# Side-chain changes in a nanobody against a hydrogenase maturation protease

The target was a bacterial hydrogenase maturation protease, or possibly one domain of it. The site combined several strands, neighbouring loops and a small piece of helix.

Target sequence: METWQLELTAQGYLHLPAALAQRYFPTDLLVVLPQADEIWLVPLRGPAAGGLLLKQRNARGDRSVLIWEALPPATPPGYRSAVWDATNGVLRMSLQPVAEETV

Starting nanobody (VHH) sequence: QVQLVESGGGLVQPGGSLRLSCAASGFTFSDYFMTWVRQAPGKGPEWIATILVDGRTLYADSTKGRFTISRDNAKNTLYLQMTSLKPEDTALYYCARPNERYIRPQGLDYRGPGTQVTVSS

Co-folded model of the target and the binder:
């Protein structure tokens, strides 16, 4: 199962690595579906009401999207693990922060 | 004015089935993805299922395989077919439409007052 690390900033921006965005969000359009302890990122094929647009954040092609209104109150910043769910065609991101990766 | 009105709830025995309806008015129903949410006593709201504009359906793990979301755009109606009902499915069920830009866990999404589903022997 392919696992990704996504950075959530203190301002509520979610950063998606370029490789992830190119593979699963080729239109740069998504909806965000909050769950109890996950956020589901659902790629869209075209514009739809309630959809969000990924913005390029750097020359590498990493993407950014503001999701703070979909987050529970006081959600801390930091990295979250995410897994592509091929059955549903969505990226499932855990709301639980991961520990610092460096040792 | 956006209105969502749920119906079809009731008392059912474990293993039973119910079909919930959500009548929508005041907006172009076919332009919006629609969601079912439930809230059990003493718990926070729980997302159940979403149907996208292009027809894709998404289900929470807790209800996958037992519940089916569907819509009839000609009738401006959203449906939830529930089967194999369990006591833990007891909750107030309501439909929700996103605002123009965001979906929130609770809050500014438009929702109906809900319909009660009670699963008990």
């Amino acid at each position: 199962m392919e696992t990704w690390q996504l950075e959530l900033t203190a301002q509520g921006y979610l950063h998606l690595p370029a490789a992830l965005a190119q593979r699963y969000f080729p239109t740069d359009l998504l909806v965000v579906l909050p769950q109890a302890d996950e956020i589901w990122l659902v790629p869209l094929r075209g514009p739809a009401a309630g959809g969000l647009l990924l913005k390029q954040r750097n020359a590498r092609g990493d993407r950014s999207v503001l999701i703070w209104e979909a987050l529970p109150p006081a959600t801390p910043p930091g990295y979250r693990s995410a897994v592509w769910d091929a059955t549903n065609g969505v990226l499932r991101m855990s709301l639980q922060p991961v520990a610092e990766e460096t040792v | 004015q956006v209105q969502l009105v749920e119906s079809g709830g009731g008392l059912v025995q474990p293993g039973g089935s119910l079909r919930l309806s959500c009548a929508a008015s005041g907006f172009t129903f076919s332009d919006y993805f629609m969601t079912w949410v439930r809230q059990a006593p003493g718990k926070g709201p729980e997302w159940i299922a979403t149907i996208l504009v292009d027809g894709r359906t998404l289900y929470a793990d807790s209800t996958k395989g037992r519940f089916t979301i569907s819509r009839d755009n000609a009738k401006n109606t959203l449906y939830l077919q529930m089967t194999s009902l369990k006591p833990e499915d007891t909750a107030l069920y309501y439909c929700a439409r996103p605002n123009e830009r965001y979906i929130r866990p609770q809050g500014l999404d438009y929702r109906g007052p809900g319909t009660q589903v009670t699963v008990s022997s």

All structures and binding outcomes here were computational predictions, and none was measured. Each mutant was made from, and compared with, the best design so far, called the template. Numbering runs sequentially along each chain and follows no antibody scheme.

## 1. Leucine 58 to isoleucine, glutamate 100 to leucine, glycine 107 to phenylalanine

In the binder's CDR2, Leu58 lay against target Val42, Asn88 and Val90. In CDR3, Glu100 shared a backbone hydrogen bond with target Gly50, while Gly107 had no lasting contact.

The combination was predicted to be strongly advantageous and became the template. Ile58 kept Val42 and Asn88, Leu100 bonded to the backbone of target Gly51, and Phe107 found no steady partner. Binder Tyr59 gained a backbone hydrogen bond to target Asn88, although some packing elsewhere was lost. No single change could be credited.

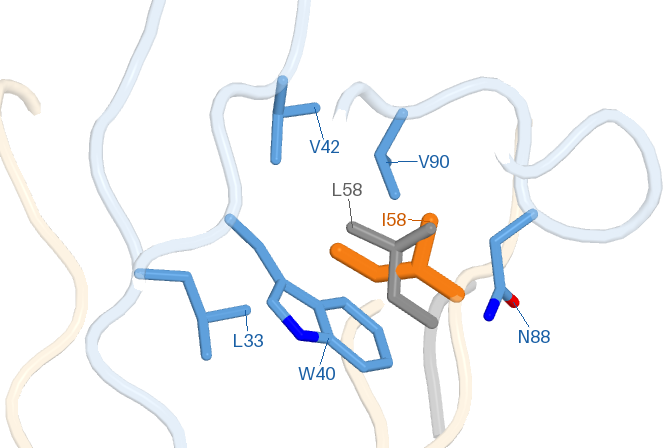
Leucine 58 to isoleucine, with the old side chain gray, the new one orange, and target Leu33, Trp40, Val42, Asn88 and Val90 blue. Dashes in these pictures mark polar contacts in a single prediction; the text counts only contacts that most of the models share.

## 2. Leucine 52 to isoleucine, arginine 56 to glutamine

Binder Leu52, in CDR2, touched target Val42. Arg56 hydrogen-bonded to the backbone of target Pro43 and rested against target Arg45 despite their like charges.

This pair was predicted to be damaging. Ile52 only grazed target Leu44, Gln56 lacked the Pro43 bond, and binder Asp54 lost its salt bridge to Arg45. These losses probably outweighed any relief of charge repulsion.

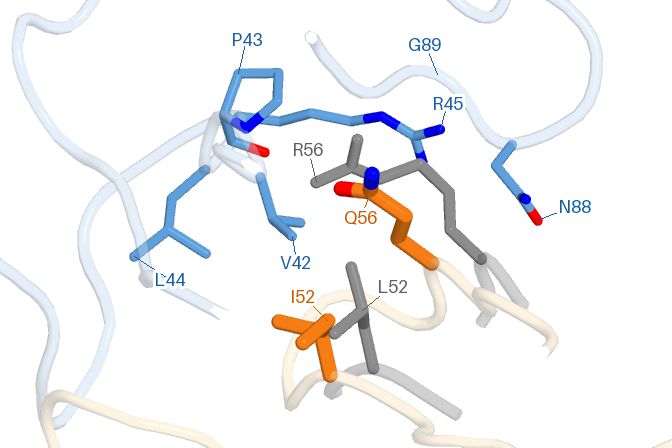
Arginine 56 to glutamine and leucine 52 to isoleucine, near target Val42, Pro43, Leu44 and Arg45.

## 3. Aspartate 54 to phenylalanine, tyrosine 59 to phenylalanine

Within CDR2, Asp54 formed the salt bridge with target Arg45, and Tyr59 made the backbone bond to target Asn88.

The changes were predicted to be damaging. Phe59 preserved its bond, while Phe54 leaned on Arg45 and binder Arg56 stopped packing there. A ring may have been a poor substitute for the charge pair, though the missing tyrosine hydroxyl could also have mattered.

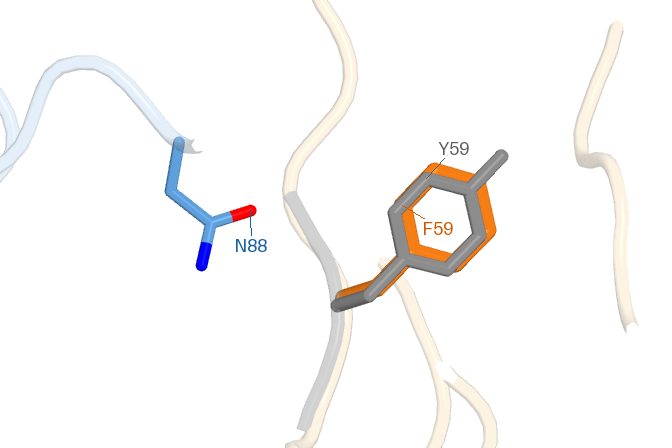
Tyrosine 59 to phenylalanine, beside target Asn88.

## 4. Aspartate 54 to lysine

This change alone reversed the charge of the binder residue paired with target Arg45.

It was predicted to be damaging. Lys54 made no stable contact, and binder Arg56 also parted from Arg45. The target arginine appeared to prefer an acidic partner, consistent with the phenylalanine result.

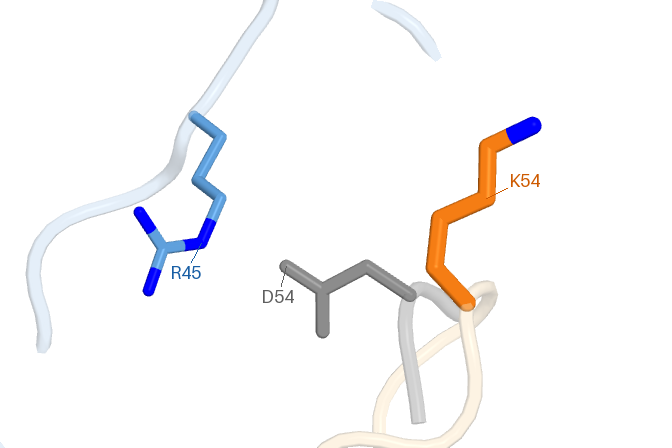
Aspartate 54 to lysine, with target Arg45.

## 5. Arginine 101 to tyrosine

Arg101, in CDR3, made a backbone-to-backbone hydrogen bond with target Val32 and touched target Leu52.

Tyrosine was predicted to be advantageous and was carried forward. It kept both contacts and added packing against target Gly51, although binder Phe33 left target Leu44. Glycine leaves its backbone exposed, which plausibly offered a good seat for a flat ring.

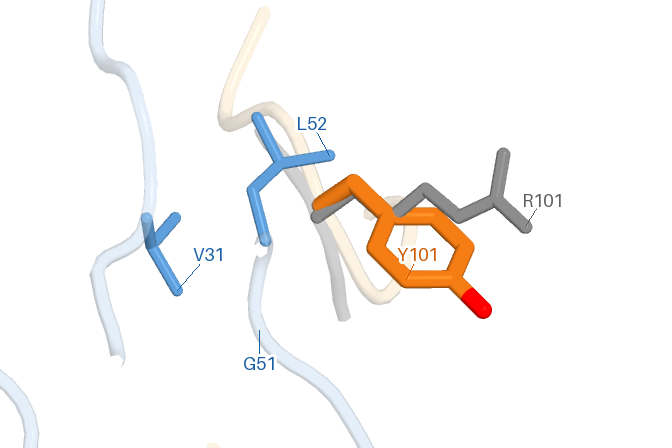
Arginine 101 to tyrosine, with target Val31, Gly51 and Leu52.

## 6. Tyrosine 101 to tryptophan

The template's Tyr101 covered target Gly51 and Leu52 while its backbone bonded to target Val32.

The larger ring was predicted to be severely damaging. Trp101 retained the packing but lost the Val32 bond, and binder Arg104 lost a hydrogen bond to the backbone of target Glu69. The extra bulk may have pushed CDR3 out of alignment.

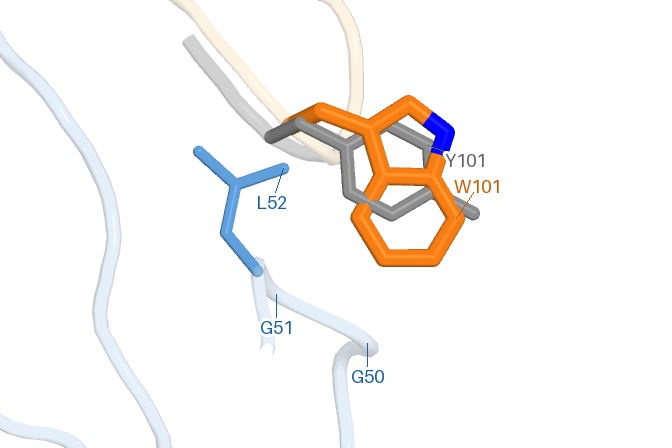
Tyrosine 101 to tryptophan, with target Gly50, Gly51 and Leu52.

## 7. Isoleucine 103 to phenylalanine

Ile103, in CDR3, sat against target Val31 and Leu33 and made a second backbone bond to target Val32.

Phenylalanine was predicted to be very damaging. It touched target Leu33 and Pro34, and neither it nor binder Tyr101 bonded to Val32. The ring probably could not fit while the two backbones stayed paired.

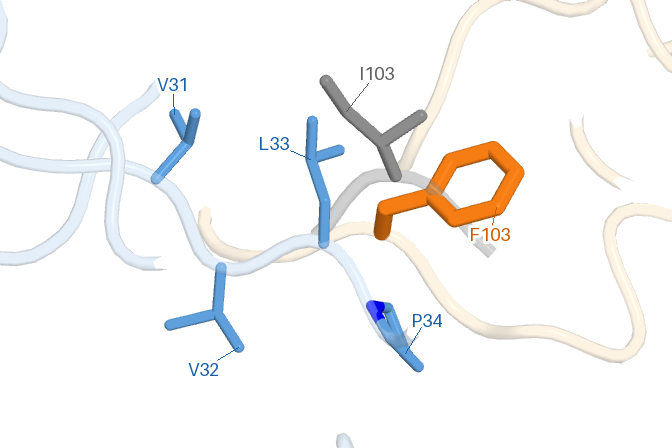
Isoleucine 103 to phenylalanine, along target Val31, Val32, Leu33 and Pro34.

## 8. Isoleucine 58 to histidine, tyrosine 59 to histidine, tyrosine 102 to arginine

Ile58 contacted target Val42 and Asn88, and Tyr59 bonded to Asn88. Tyr102, in CDR3, nestled among target Val32, Leu52, Glu69 and Ala70 and hydrogen-bonded to the backbone of target Leu66.

Together these changes were predicted to be severely damaging. The binder shifted, with His58 on target Leu33 and Val42, His59 making a backbone bond to target Gln35, and Arg102 lacking a steady partner. Losing the well-packed ring was a likely cost, but it could not be separated from the histidines.

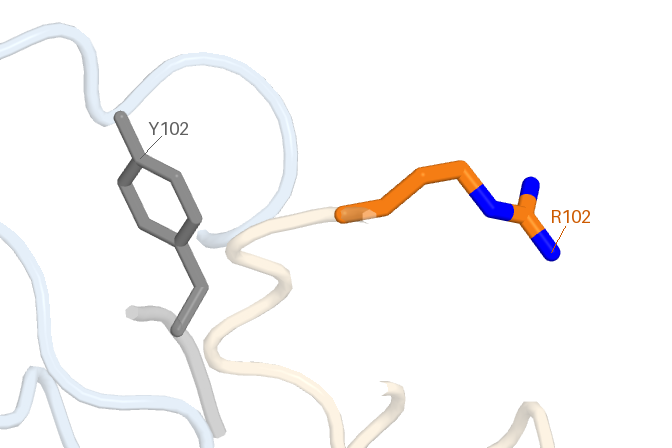
Tyrosine 102 to arginine, with the old binder laid onto the new pose and no target residue near enough to draw.

## 9. Phenylalanine 33 to valine, tyrosine 59 to serine

Binder Phe33, in CDR1, touched target Val31, and Tyr59 held its backbone bond to target Asn88.

Shrinking both was predicted to be strongly damaging. Val33 had no lasting contact, Ser59 kept the bond, and binder Leu52 left target Val42. The contacts did not reveal which change was responsible.

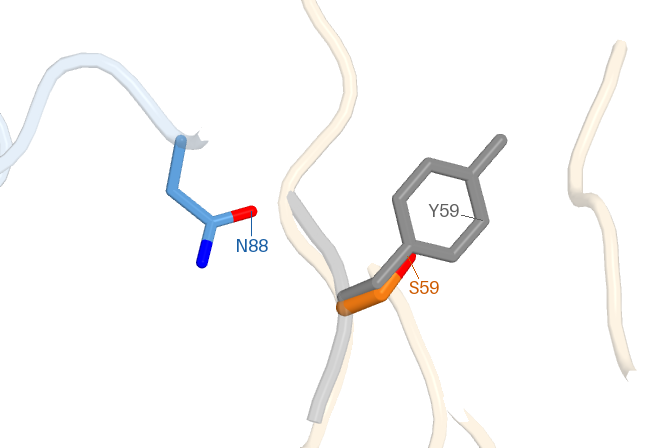
Tyrosine 59 to serine, beside target Asn88.

## 10. Leucine 100 to serine

In the template, Leu100 rested on target Ala49 and bonded to the backbone of target Gly51.

Serine was predicted to be highly damaging. It made backbone bonds to both target Gly50 and Gly51 but gave up Ala49. Nonpolar packing here seemed to be worth more than another hydrogen bond.

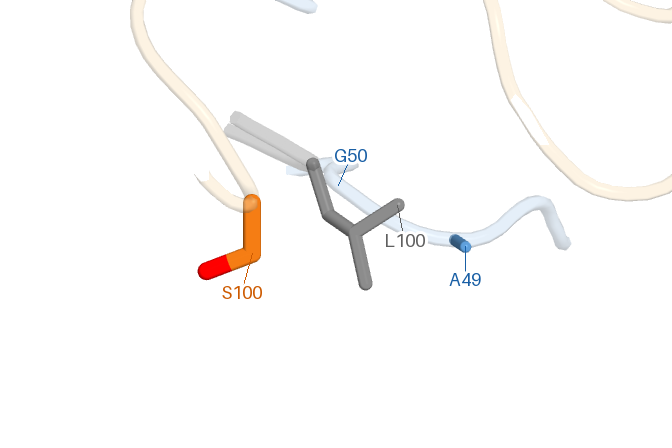
Leucine 100 to serine, with target Ala49 and Gly50.

## 11. Tyrosine 32 to isoleucine, isoleucine 58 to phenylalanine, tyrosine 59 to histidine

Binder Tyr32, in CDR1, touched target Ala49. Ile58 met target Val42 and Asn88, and Tyr59 bonded to the latter.

The trio was predicted to be damaging. Ile32 kept Ala49, Phe58 spread across target Leu33, Trp40, Val42 and Val90, and His59 bonded to target Gln35. However, the binder moved, separating its Trp47 from target Trp40 and breaking the salt bridge between its Asp61 and target Arg92. Richer local packing may have come at the expense of these framework contacts.

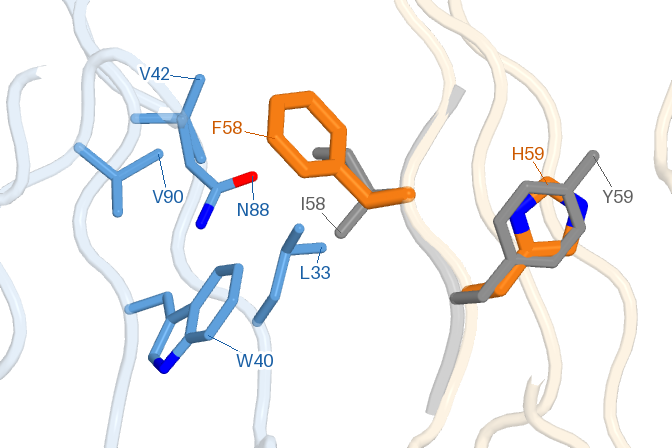
Isoleucine 58 to phenylalanine and tyrosine 59 to histidine, with the old binder laid onto the new pose near target Leu33, Trp40, Val42, Asn88 and Val90.

## 12. Tyrosine 101 to valine

Tyr101 supplied a backbone bond to target Val32 and packing against target Gly51 and Leu52.

Valine was predicted to be severely damaging. It merely brushed target Gly50 and Glu69, and binder Leu100 lost its bond to Gly51. A short side chain that branches near the backbone probably lacked reach and disturbed the loop.

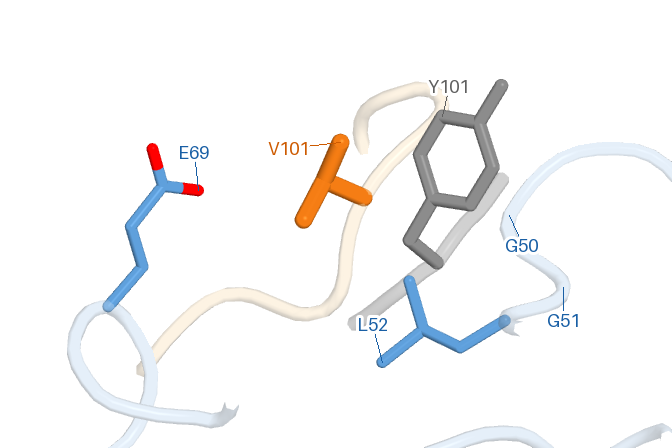
Tyrosine 101 to valine, with target Gly50, Gly51, Leu52 and Glu69.

## 13. Phenylalanine 33 to glycine, arginine 104 to glycine

Binder Phe33 lay against target Val31. Arg104, in CDR3, touched target Pro34 and held target Glu69 through a salt bridge and a hydrogen bond to its backbone.

Removing both side chains was predicted to be advantageous, and this mutant became the template. Neither glycine made steady contact, and binder Tyr102 lost its bond to target Leu66, but binder Phe107 now reached Pro34. Added room or flexibility may have let CDR3 settle differently, although the contacts explained the gain poorly and neither change was tested alone.

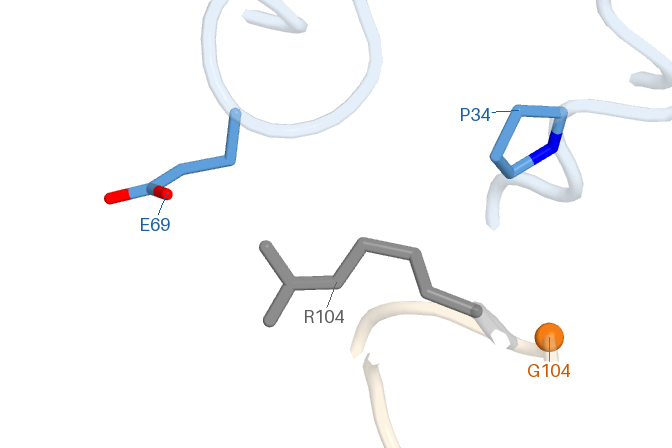
Arginine 104 to glycine, with target Pro34 and Glu69.

## 14. Tyrosine 102 to phenylalanine

Tyr102 was still surrounded by target Val32, Leu52, Glu69 and Ala70.

Dropping its hydroxyl was predicted to be tolerated, with essentially no difference, so the template kept tyrosine. Phe102 made the same contacts, suggesting that the ring did the work.

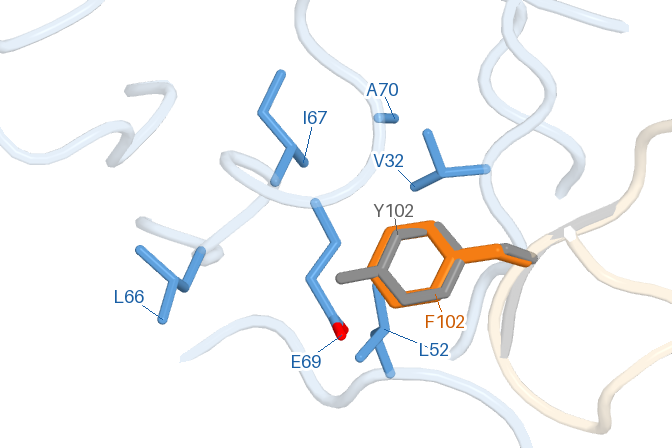
Tyrosine 102 to phenylalanine, among target Val32, Leu52, Glu69 and Ala70.

## 15. Tyrosine 101 to methionine

Tyr101 remained on target Gly51 and Leu52, with its backbone bonded to target Val32.

Methionine was predicted to be tolerated, ranking about level, and the template stood. Met101 kept the Val32 bond and Leu52 contact without Gly51. Unlike tryptophan or valine, it apparently fitted without upsetting backbone pairing, and unlike arginine it brought no charge.

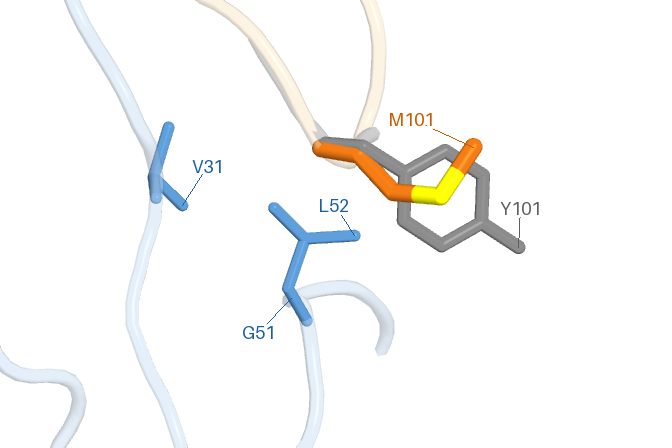
Tyrosine 101 to methionine, with target Val31, Gly51 and Leu52.

## 16. Aspartate 54 to tyrosine, isoleucine 58 to histidine, tyrosine 101 to asparagine

Asp54 paired with target Arg45, Ile58 touched target Val42 and Asn88, and Tyr101 engaged target Val32, Gly51 and Leu52.

This set was predicted to be severely damaging. The binder could not be placed reliably, so no new contacts could be read. Disturbing three anchoring points at once was a plausible cause.

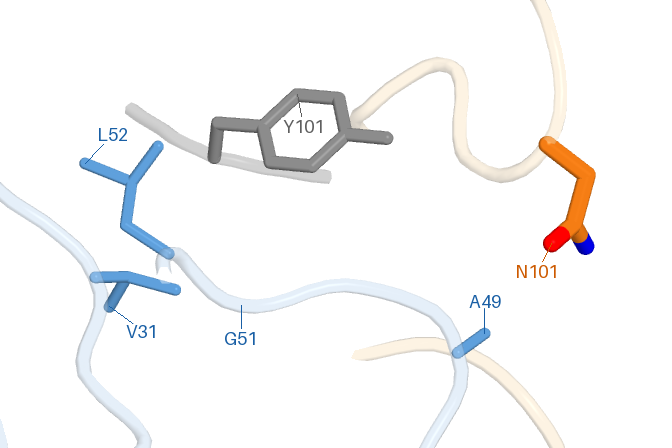
Tyrosine 101 to asparagine, with the mutant laid onto the template's pose near target Val31, Ala49, Gly51 and Leu52.

## What this target wanted from a binder

Mutant 13 was the best overall, with a confidently modelled interface and predicted binding far better than that of the start. It carried Gly33, Ile58, Leu100, Tyr101, Gly104 and Phe107.

Final sequence: QVQLVESGGGLVQPGGSLRLSCAASGFTFSDYGMTWVRQAPGKGPEWIATILVDGRTIYADSTKGRFTISRDNAKNTLYLQMTSLKPEDTALYYCARPNLYYIGPQFLDYRGPGTQVTVSS

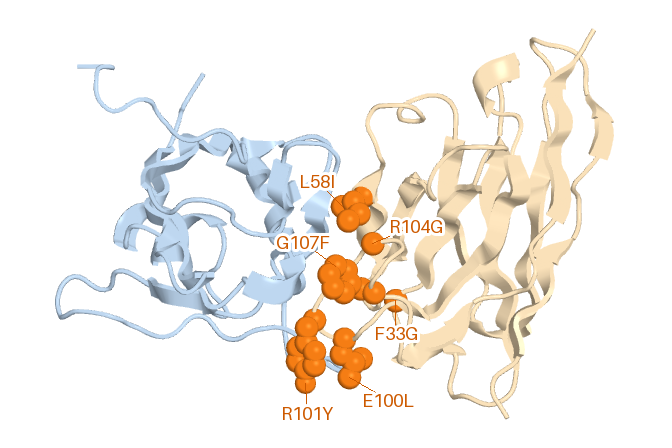
The final complex, with the target pale blue, the binder pale orange, and side chains that differ from the start as orange spheres.

The predictions favored a CDR3 whose backbone paired with target Val32 and Gly51, supported by well-sized, largely nonpolar side chains. That meant leucine at binder position 100, tyrosine or methionine at 101, tyrosine or phenylalanine at 102, and isoleucine at 103. Glycines at 33 and 104 were favored as a pair, with Phe107 lying against target Pro34 and Glu69.

In CDR2, the favored design set Asp54 against target Arg45, Arg56 against target Pro43, Ile58 on target Val42, and Tyr59 beside target Asn88. From the framework, Trp47 covered target Leu33, Gln35 and Trp40, and Asp61 paired with target Arg92.

The predictions argued against lysine at binder position 54, serine at 100, tryptophan or valine at 101, and phenylalanine at 103. They also disfavored combinations that gained local contacts while shifting the whole binder.